Substitutions in a nanobody against a plasmid stabilization system protein

The target is a plasmid stabilization system protein from unclassified Candidatus Peregrinibacteria.

Target sequence: MDKIQKFLLKLNTANRITLLEALNDVKALNLEKYDIKQLQGFRSIFRLRKGKIRIIFRKDGDIGTLLDISYRKDAYRK

Starting nanobody, numbered sequentially along the chain: QVQLQESGGGLVQAGGSLRLSCAASGSSISNYVAGWYRQAPGKQREFVAISIPDLIEYAGSVKGRFTISRDNAKNTVYLQMNSLEPEDTAVYYCNVFNWRNDYWGQGTQVTVSA

Computed backbone of the complex, before any changes:
Amino acid sequence: MDKIQKFLLKLNTANRITLLEALNDVKALNLEKYDIKQLQGFRSIFRLRKGKIRIIFRKDGDIGTLLDISYRKDAYRK
Amino acid sequence: QVQLQESGGGLVQAGGSLRLSCAASGSSISNYVAGWYRQAPGKQREFVAISIPDLIEYAGSVKGRFTISRDNAKNTVYLQMNSLEPEDTAVYYCNVFNWRNDYWGQGTQVTVSA
Repeated sequence: MDKIQKFLLKLNTANRITLLEALNDVKALNLEKYDIKQLQGFRSIFRLRKGKIRIIFRKDGDIGTLLDISYRKDAYRK
Repeated sequence: QVQLQESGGGLVQAGGSLRLSCAASGSSISNYVAGWYRQAPGKQREFVAISIPDLIEYAGSVKGRFTISRDNAKNTVYLQMNSLEPEDTAVYYCNVFNWRNDYWGQGTQVTVSA
């Protein structure tokens, strides 16, 4: 099972929708509403945080490329 | 590796229904997150629905009106859109993605007149 599918199955509805919207926004580099931090030592790699969800991505010109997704366990389905 | 072709868009009156289809070729999409997104004039592309085994999720604005389904034997994803309103007017895009890959169709126009 793909890593993204595993996340979607484990998250509750609210966090699932948050992840899907954040993934779309990362790919389009629409980042203004998120807590973004550049990773130390990397010019083009960033961490997005929204609620319980964290996404690591690389800026590739006008698009964002996923590198990692993580979350807190309290984001599980209720 | 995966090519997506949408069909079924068009002009419809408010309250009407449309069924969108997304035929995939090249590889099976059964292991992908399959979904629909839309982009209205002057707005950013937004999530509409996704489907994986044992999970279907909708944007709040379409929940109860739209239904995503799959036919894995035909390698095809569908979006049934009921109770359409002018605010649903947009280009609708089929998407399949996994960790490494992200494939988009060309989009199909849906126009809902008052």

All structures and binding outcomes here come from computation, not from experiment.

The first mutant carries E57S in CDR2 and scores below the starting design, our initial template. Binder E57 lies against target R16 and forms a salt bridge with it. Serine is short and neutral, and the mutant cannot be placed confidently on the target, probably because this charge pair is gone.

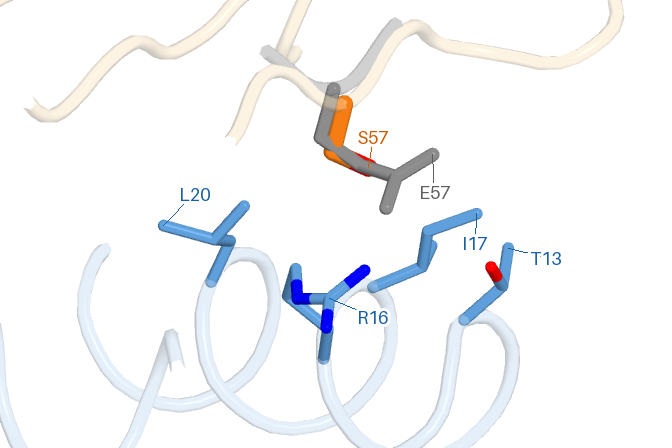
E57S is overlaid on the template's pose near target T13, R16, I17 and L20, with the old side chain gray, the new one orange and target residues blue. Here and below, any dashes link polar atoms that lie close in one sampled model; the text follows the consensus of the predictions, so the two can differ.

Combining Y32Q in CDR1 with I52F and L55E in CDR2 makes predicted binding much weaker. In the template, Y32 only grazes target Q5, whereas I52 rests on target Q5, L8 and L9, and L55 on target L8, L9 and R16. No reliable pose emerges for the mutant. A bulky ring and a carboxylate may both suit this leucine patch poorly, but their effects cannot be separated here.

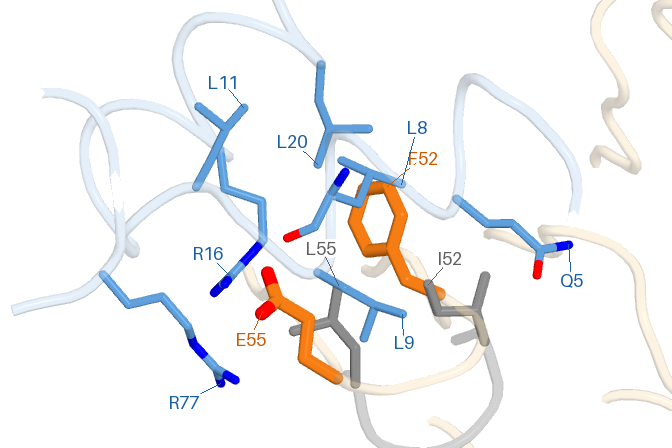
I52F and L55E are superimposed on the template's pose, with target residues including Q5, L8, L9 and R16.

With D54I in CDR2, the modelled interface deteriorates. Binder D54 makes only glancing contact with target L9, and although isoleucine might seem a good partner for leucine, the mutant's placement is uncertain. So slight a contact does not explain the loss.

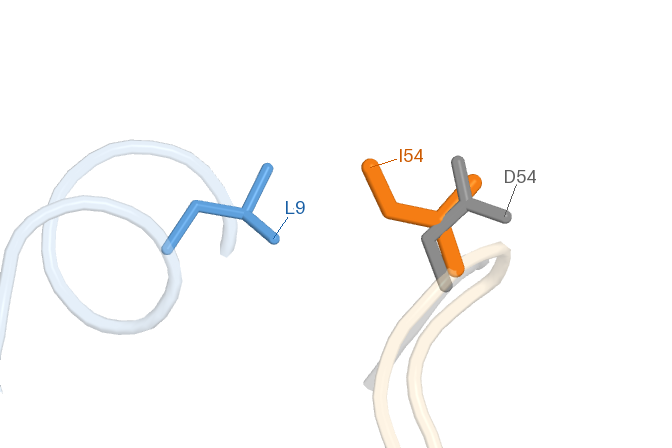
D54I is shown beside target L9.

The substitution L55N is predicted to be very harmful. Binder L55 lies against target L8, L9 and R16, and with asparagine there the model finds no convincing pose. The two side chains are similar in size, which suggests that the nonpolar character of leucine is what matters.

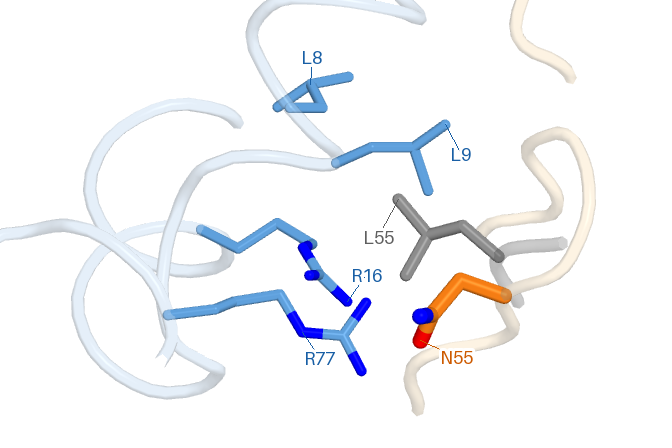
L55N is shown with target L8, L9, R16 and R77.

The I52V mutant is inferior to the template by the score. Valine keeps the branched, nonpolar character of isoleucine but is one carbon smaller. The mutant has no dependable pose, so perhaps that carbon is needed to fill the space against target Q5, L8 and L9.

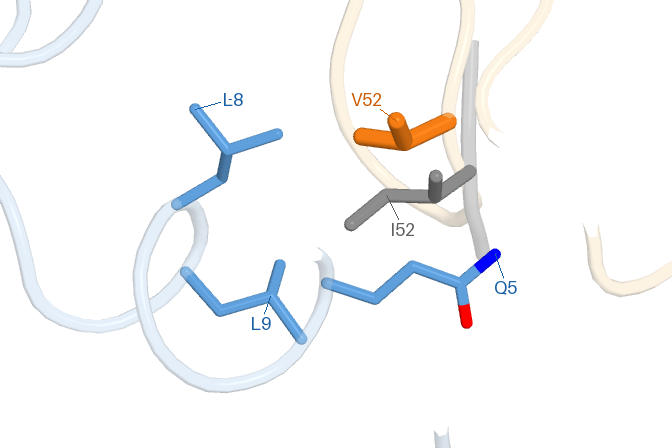
I52V is shown with target Q5, L8 and L9.

At the same position, I52Y scores far below the template. Again the packing against target Q5, L8 and L9 gives way to an uncertain placement. Taken with the valine result, this suggests a closely fitted site, underfilled by a smaller side chain and crowded by an aromatic ring.

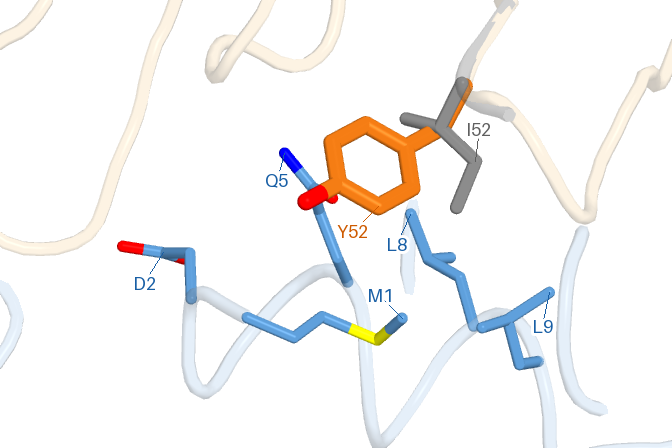
I52Y is overlaid on the template's pose near target M1, D2, Q5, L8 and L9.

Predicted binding is weaker with E57N. Asparagine can form hydrogen bonds but cannot replace the salt bridge to target R16, and no clear pose is found. As serine also falls short, negative charge appears to count for more here than polarity alone.

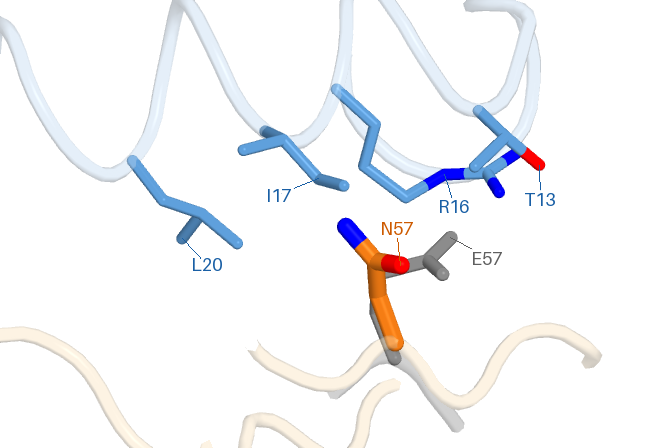
E57N is placed on the template's pose near target T13, R16, I17 and L20.

The next mutant joins Y32Q, Y58S and D102E, and the modelled interface deteriorates sharply. The binder's Y32 and Y58 only brush target Q5 and I17, respectively, while D102 in CDR3 forms a salt bridge with target K27. The mutant cannot be positioned reliably. The longer glutamate might misplace the charge, or the tyrosines might support the binder's own loops, but no single cause can be assigned.

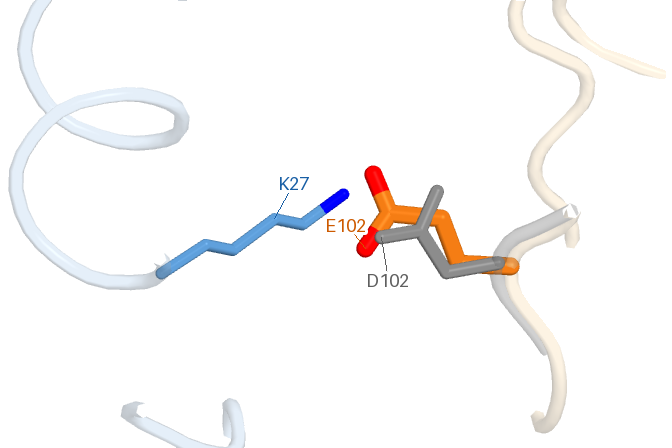
D102E is overlaid on the template's pose beside target K27.

With D54G, predicted binding is stronger, and this mutant becomes the template. Glycine, like the aspartate before it, scarcely meets target L9, so the contacts do not account for the gain. Nor does loss of charge alone, since isoleucine is also neutral. Glycine may instead let the CDR2 backbone turn with less strain.

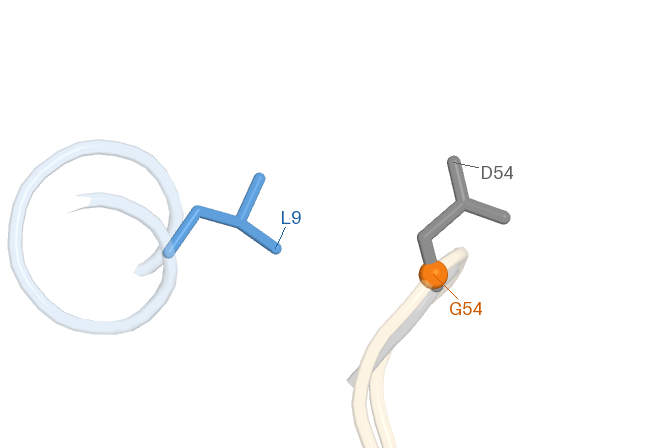
D54G is shown beside target L9.

Next door, P53W is predicted to be very harmful. Binder P53 sits at the fringe of target Q5 and L9, and the tryptophan mutant has no trustworthy pose. Proline may be shaping the loop that presents I52 and L55, or the large indole may simply not fit.

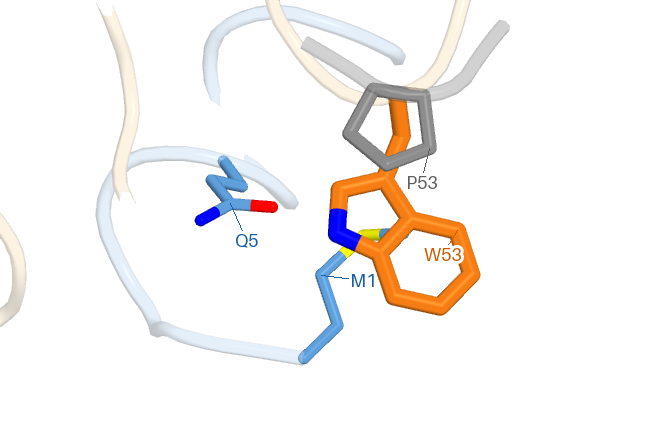
P53W is superimposed on the template's pose near target M1 and Q5.

N31S, in CDR1, scores above the template and is carried forward. Both residues hydrogen-bond to target Q5 through the backbone. Elsewhere, binder Y37, E57 and F97 gain contact with target N24, I17 and L23, respectively, while binder F47 loses contact with target I17. The benefit may therefore come from a small shift in how the whole nanobody sits.

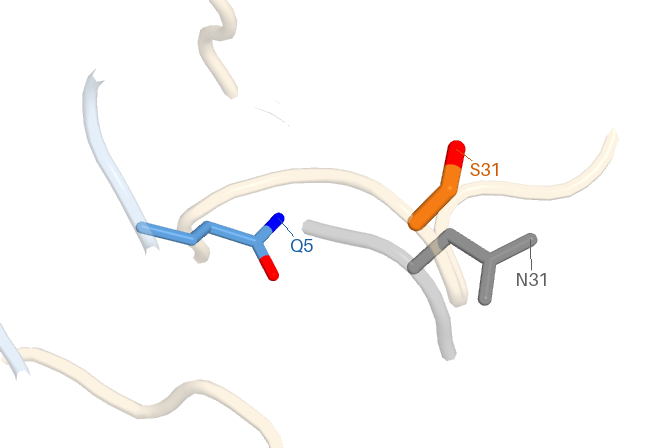
N31S is shown beside target Q5.

When E57D is combined with F97L and D102A in CDR3, the modelled interface improves, and all three enter the template. The shorter D57 keeps the salt bridge to target R16 and trades packing against R16, I17 and L20 for packing and a hydrogen bond with target T13. Binder L97 retains the phenylalanine's contacts with target I4 and L23 and also reaches K27. Binder A102 still touches target K27 but gives up the salt bridge.

The effects spread further. Binder N95 gains a hydrogen bond to target N24, binder N98 gains a backbone hydrogen bond to target K27, and binder F47 returns to target I17. Binder Y37 and R45 lose contact with target N24, as does binder Q44 with target N30. Smaller side chains may let CDR3 settle closer to the target, although no substitution can be credited alone.

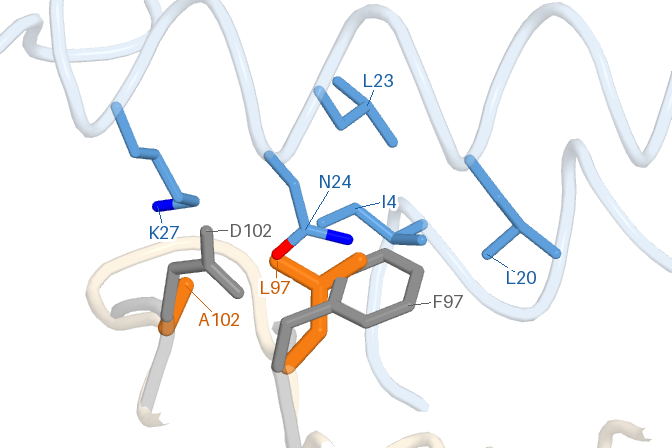
F97L and D102A are shown with the old binder laid onto the new pose, near target I4, L20, L23, N24 and K27.

A mutant bearing Y32R, Y58T and N101D is inferior to this template by the score. Binder positions 32 and 101 remain in marginal contact with target Q5 and K27, respectively, and position 58 loses its faint contact with target T13. Binder L97 also slips off target I4. That lost packing might contribute, but the contacts offer no clear explanation.

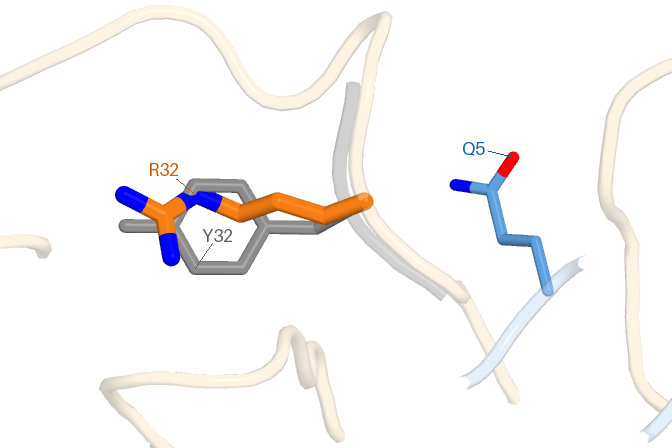
Y32R is shown beside target Q5.

Together, G54D, D57K and L97R make predicted binding far weaker. No credible pose remains, and each substitution is a plausible cause. G54D undoes an earlier gain near target L9, D57K turns the partner of target R16 into a like charge, and L97R puts a positive group where leucine meets target I4, L23 and K27.

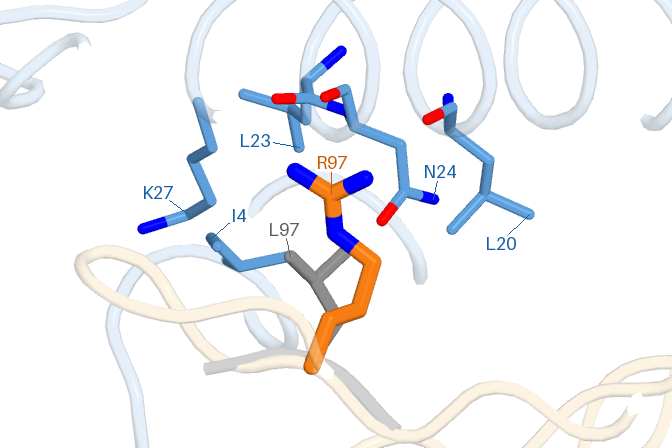
L97R is overlaid on the template's pose near target I4, L20, L23, N24 and K27.

V33I, in CDR1, scores about level with the template and is not kept. Valine touches target L8, and the larger isoleucine also reaches target I4 and Q5. Binder L97 meanwhile loses its contact with I4, so the gain and loss may cancel.

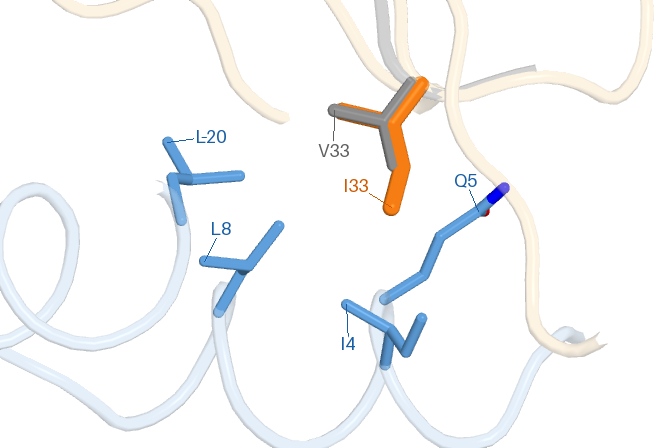
V33I is shown with target I4, Q5, L8 and L20.

In CDR3, R100S is predicted to be harmless but brings no advantage, so the template stands. Either residue makes a backbone hydrogen bond to target K27, which suggests that the arginine side chain adds little to the interface.

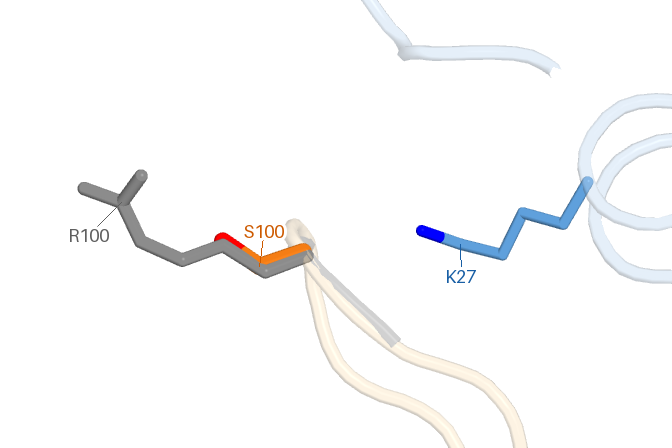
R100S is shown beside target K27.

N98D leaves predicted binding essentially unchanged and is not adopted. The backbone hydrogen bond to target K27 persists, while the new carboxylate lies near the like charge of target D2. Any repulsion seems small or offset.

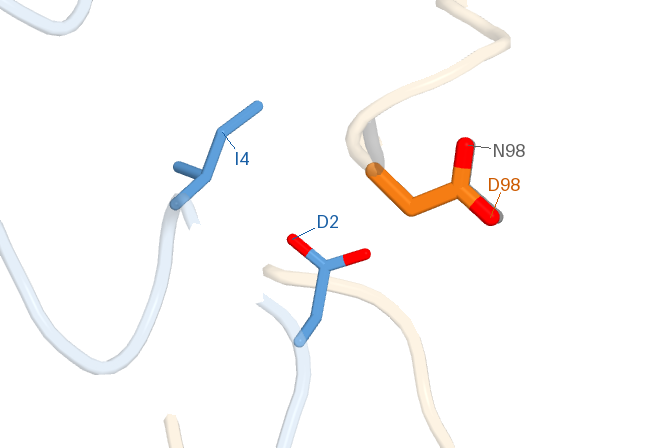
N98D is shown with target D2 and I4.

The best design overall thus carries N31S, D54G, E57D, F97L and D102A. It scores far above the starting nanobody, and its interface is modelled with confidence.

Final sequence: QVQLQESGGGLVQAGGSLRLSCAASGSSISSYVAGWYRQAPGKQREFVAISIPGLIDYAGSVKGRFTISRDNAKNTVYLQMNSLEPEDTAVYYCNVLNWRNAYWGQGTQVTVSA

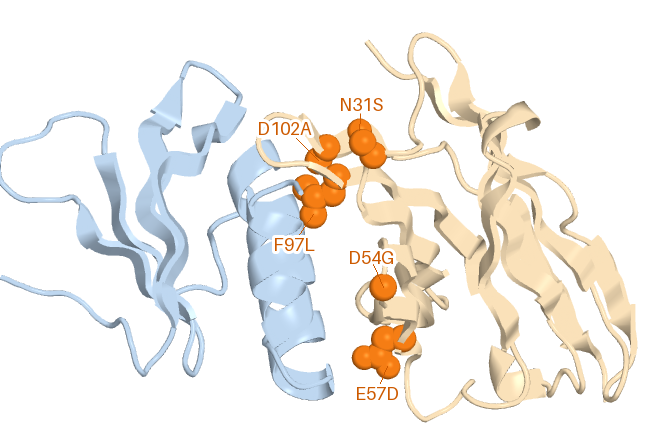
The final complex shows the target in pale blue, the binder in pale orange and the side chains that differ from the start as orange spheres.

For this target, the predictions favor closely fitted aliphatic side chains over target L8 and L9: isoleucine at binder position 52, leucine at 55, and valine or isoleucine at 33. They also favor P53 and G54, probably for loop shape, and serine at 31. Binder position 57 is best kept acidic to pair with target R16, and aspartate there also bonds to target T13. Nearby, binder F47 and I50 cover target L20, although neither is varied here.

In CDR3, the favored design sets L97 against target I4, L23 and K27 and A102 against K27, a pair whose benefit is seen only alongside D57. Binder residues 98 to 100 hold target K27 through backbone hydrogen bonds, with some freedom of side chain at 98 and 100. Among the other unvaried binder residues, W99 spans target K3, I4 and L66 to I69, while N95 and framework W104 meet target N24. The predictions argue against a smaller or aromatic residue at 52, tryptophan at 53, isoleucine at 54, a polar residue at 55 and a neutral one at 57. On the weaker evidence of a combined mutant, they also disfavor positive charges at 57 and 97.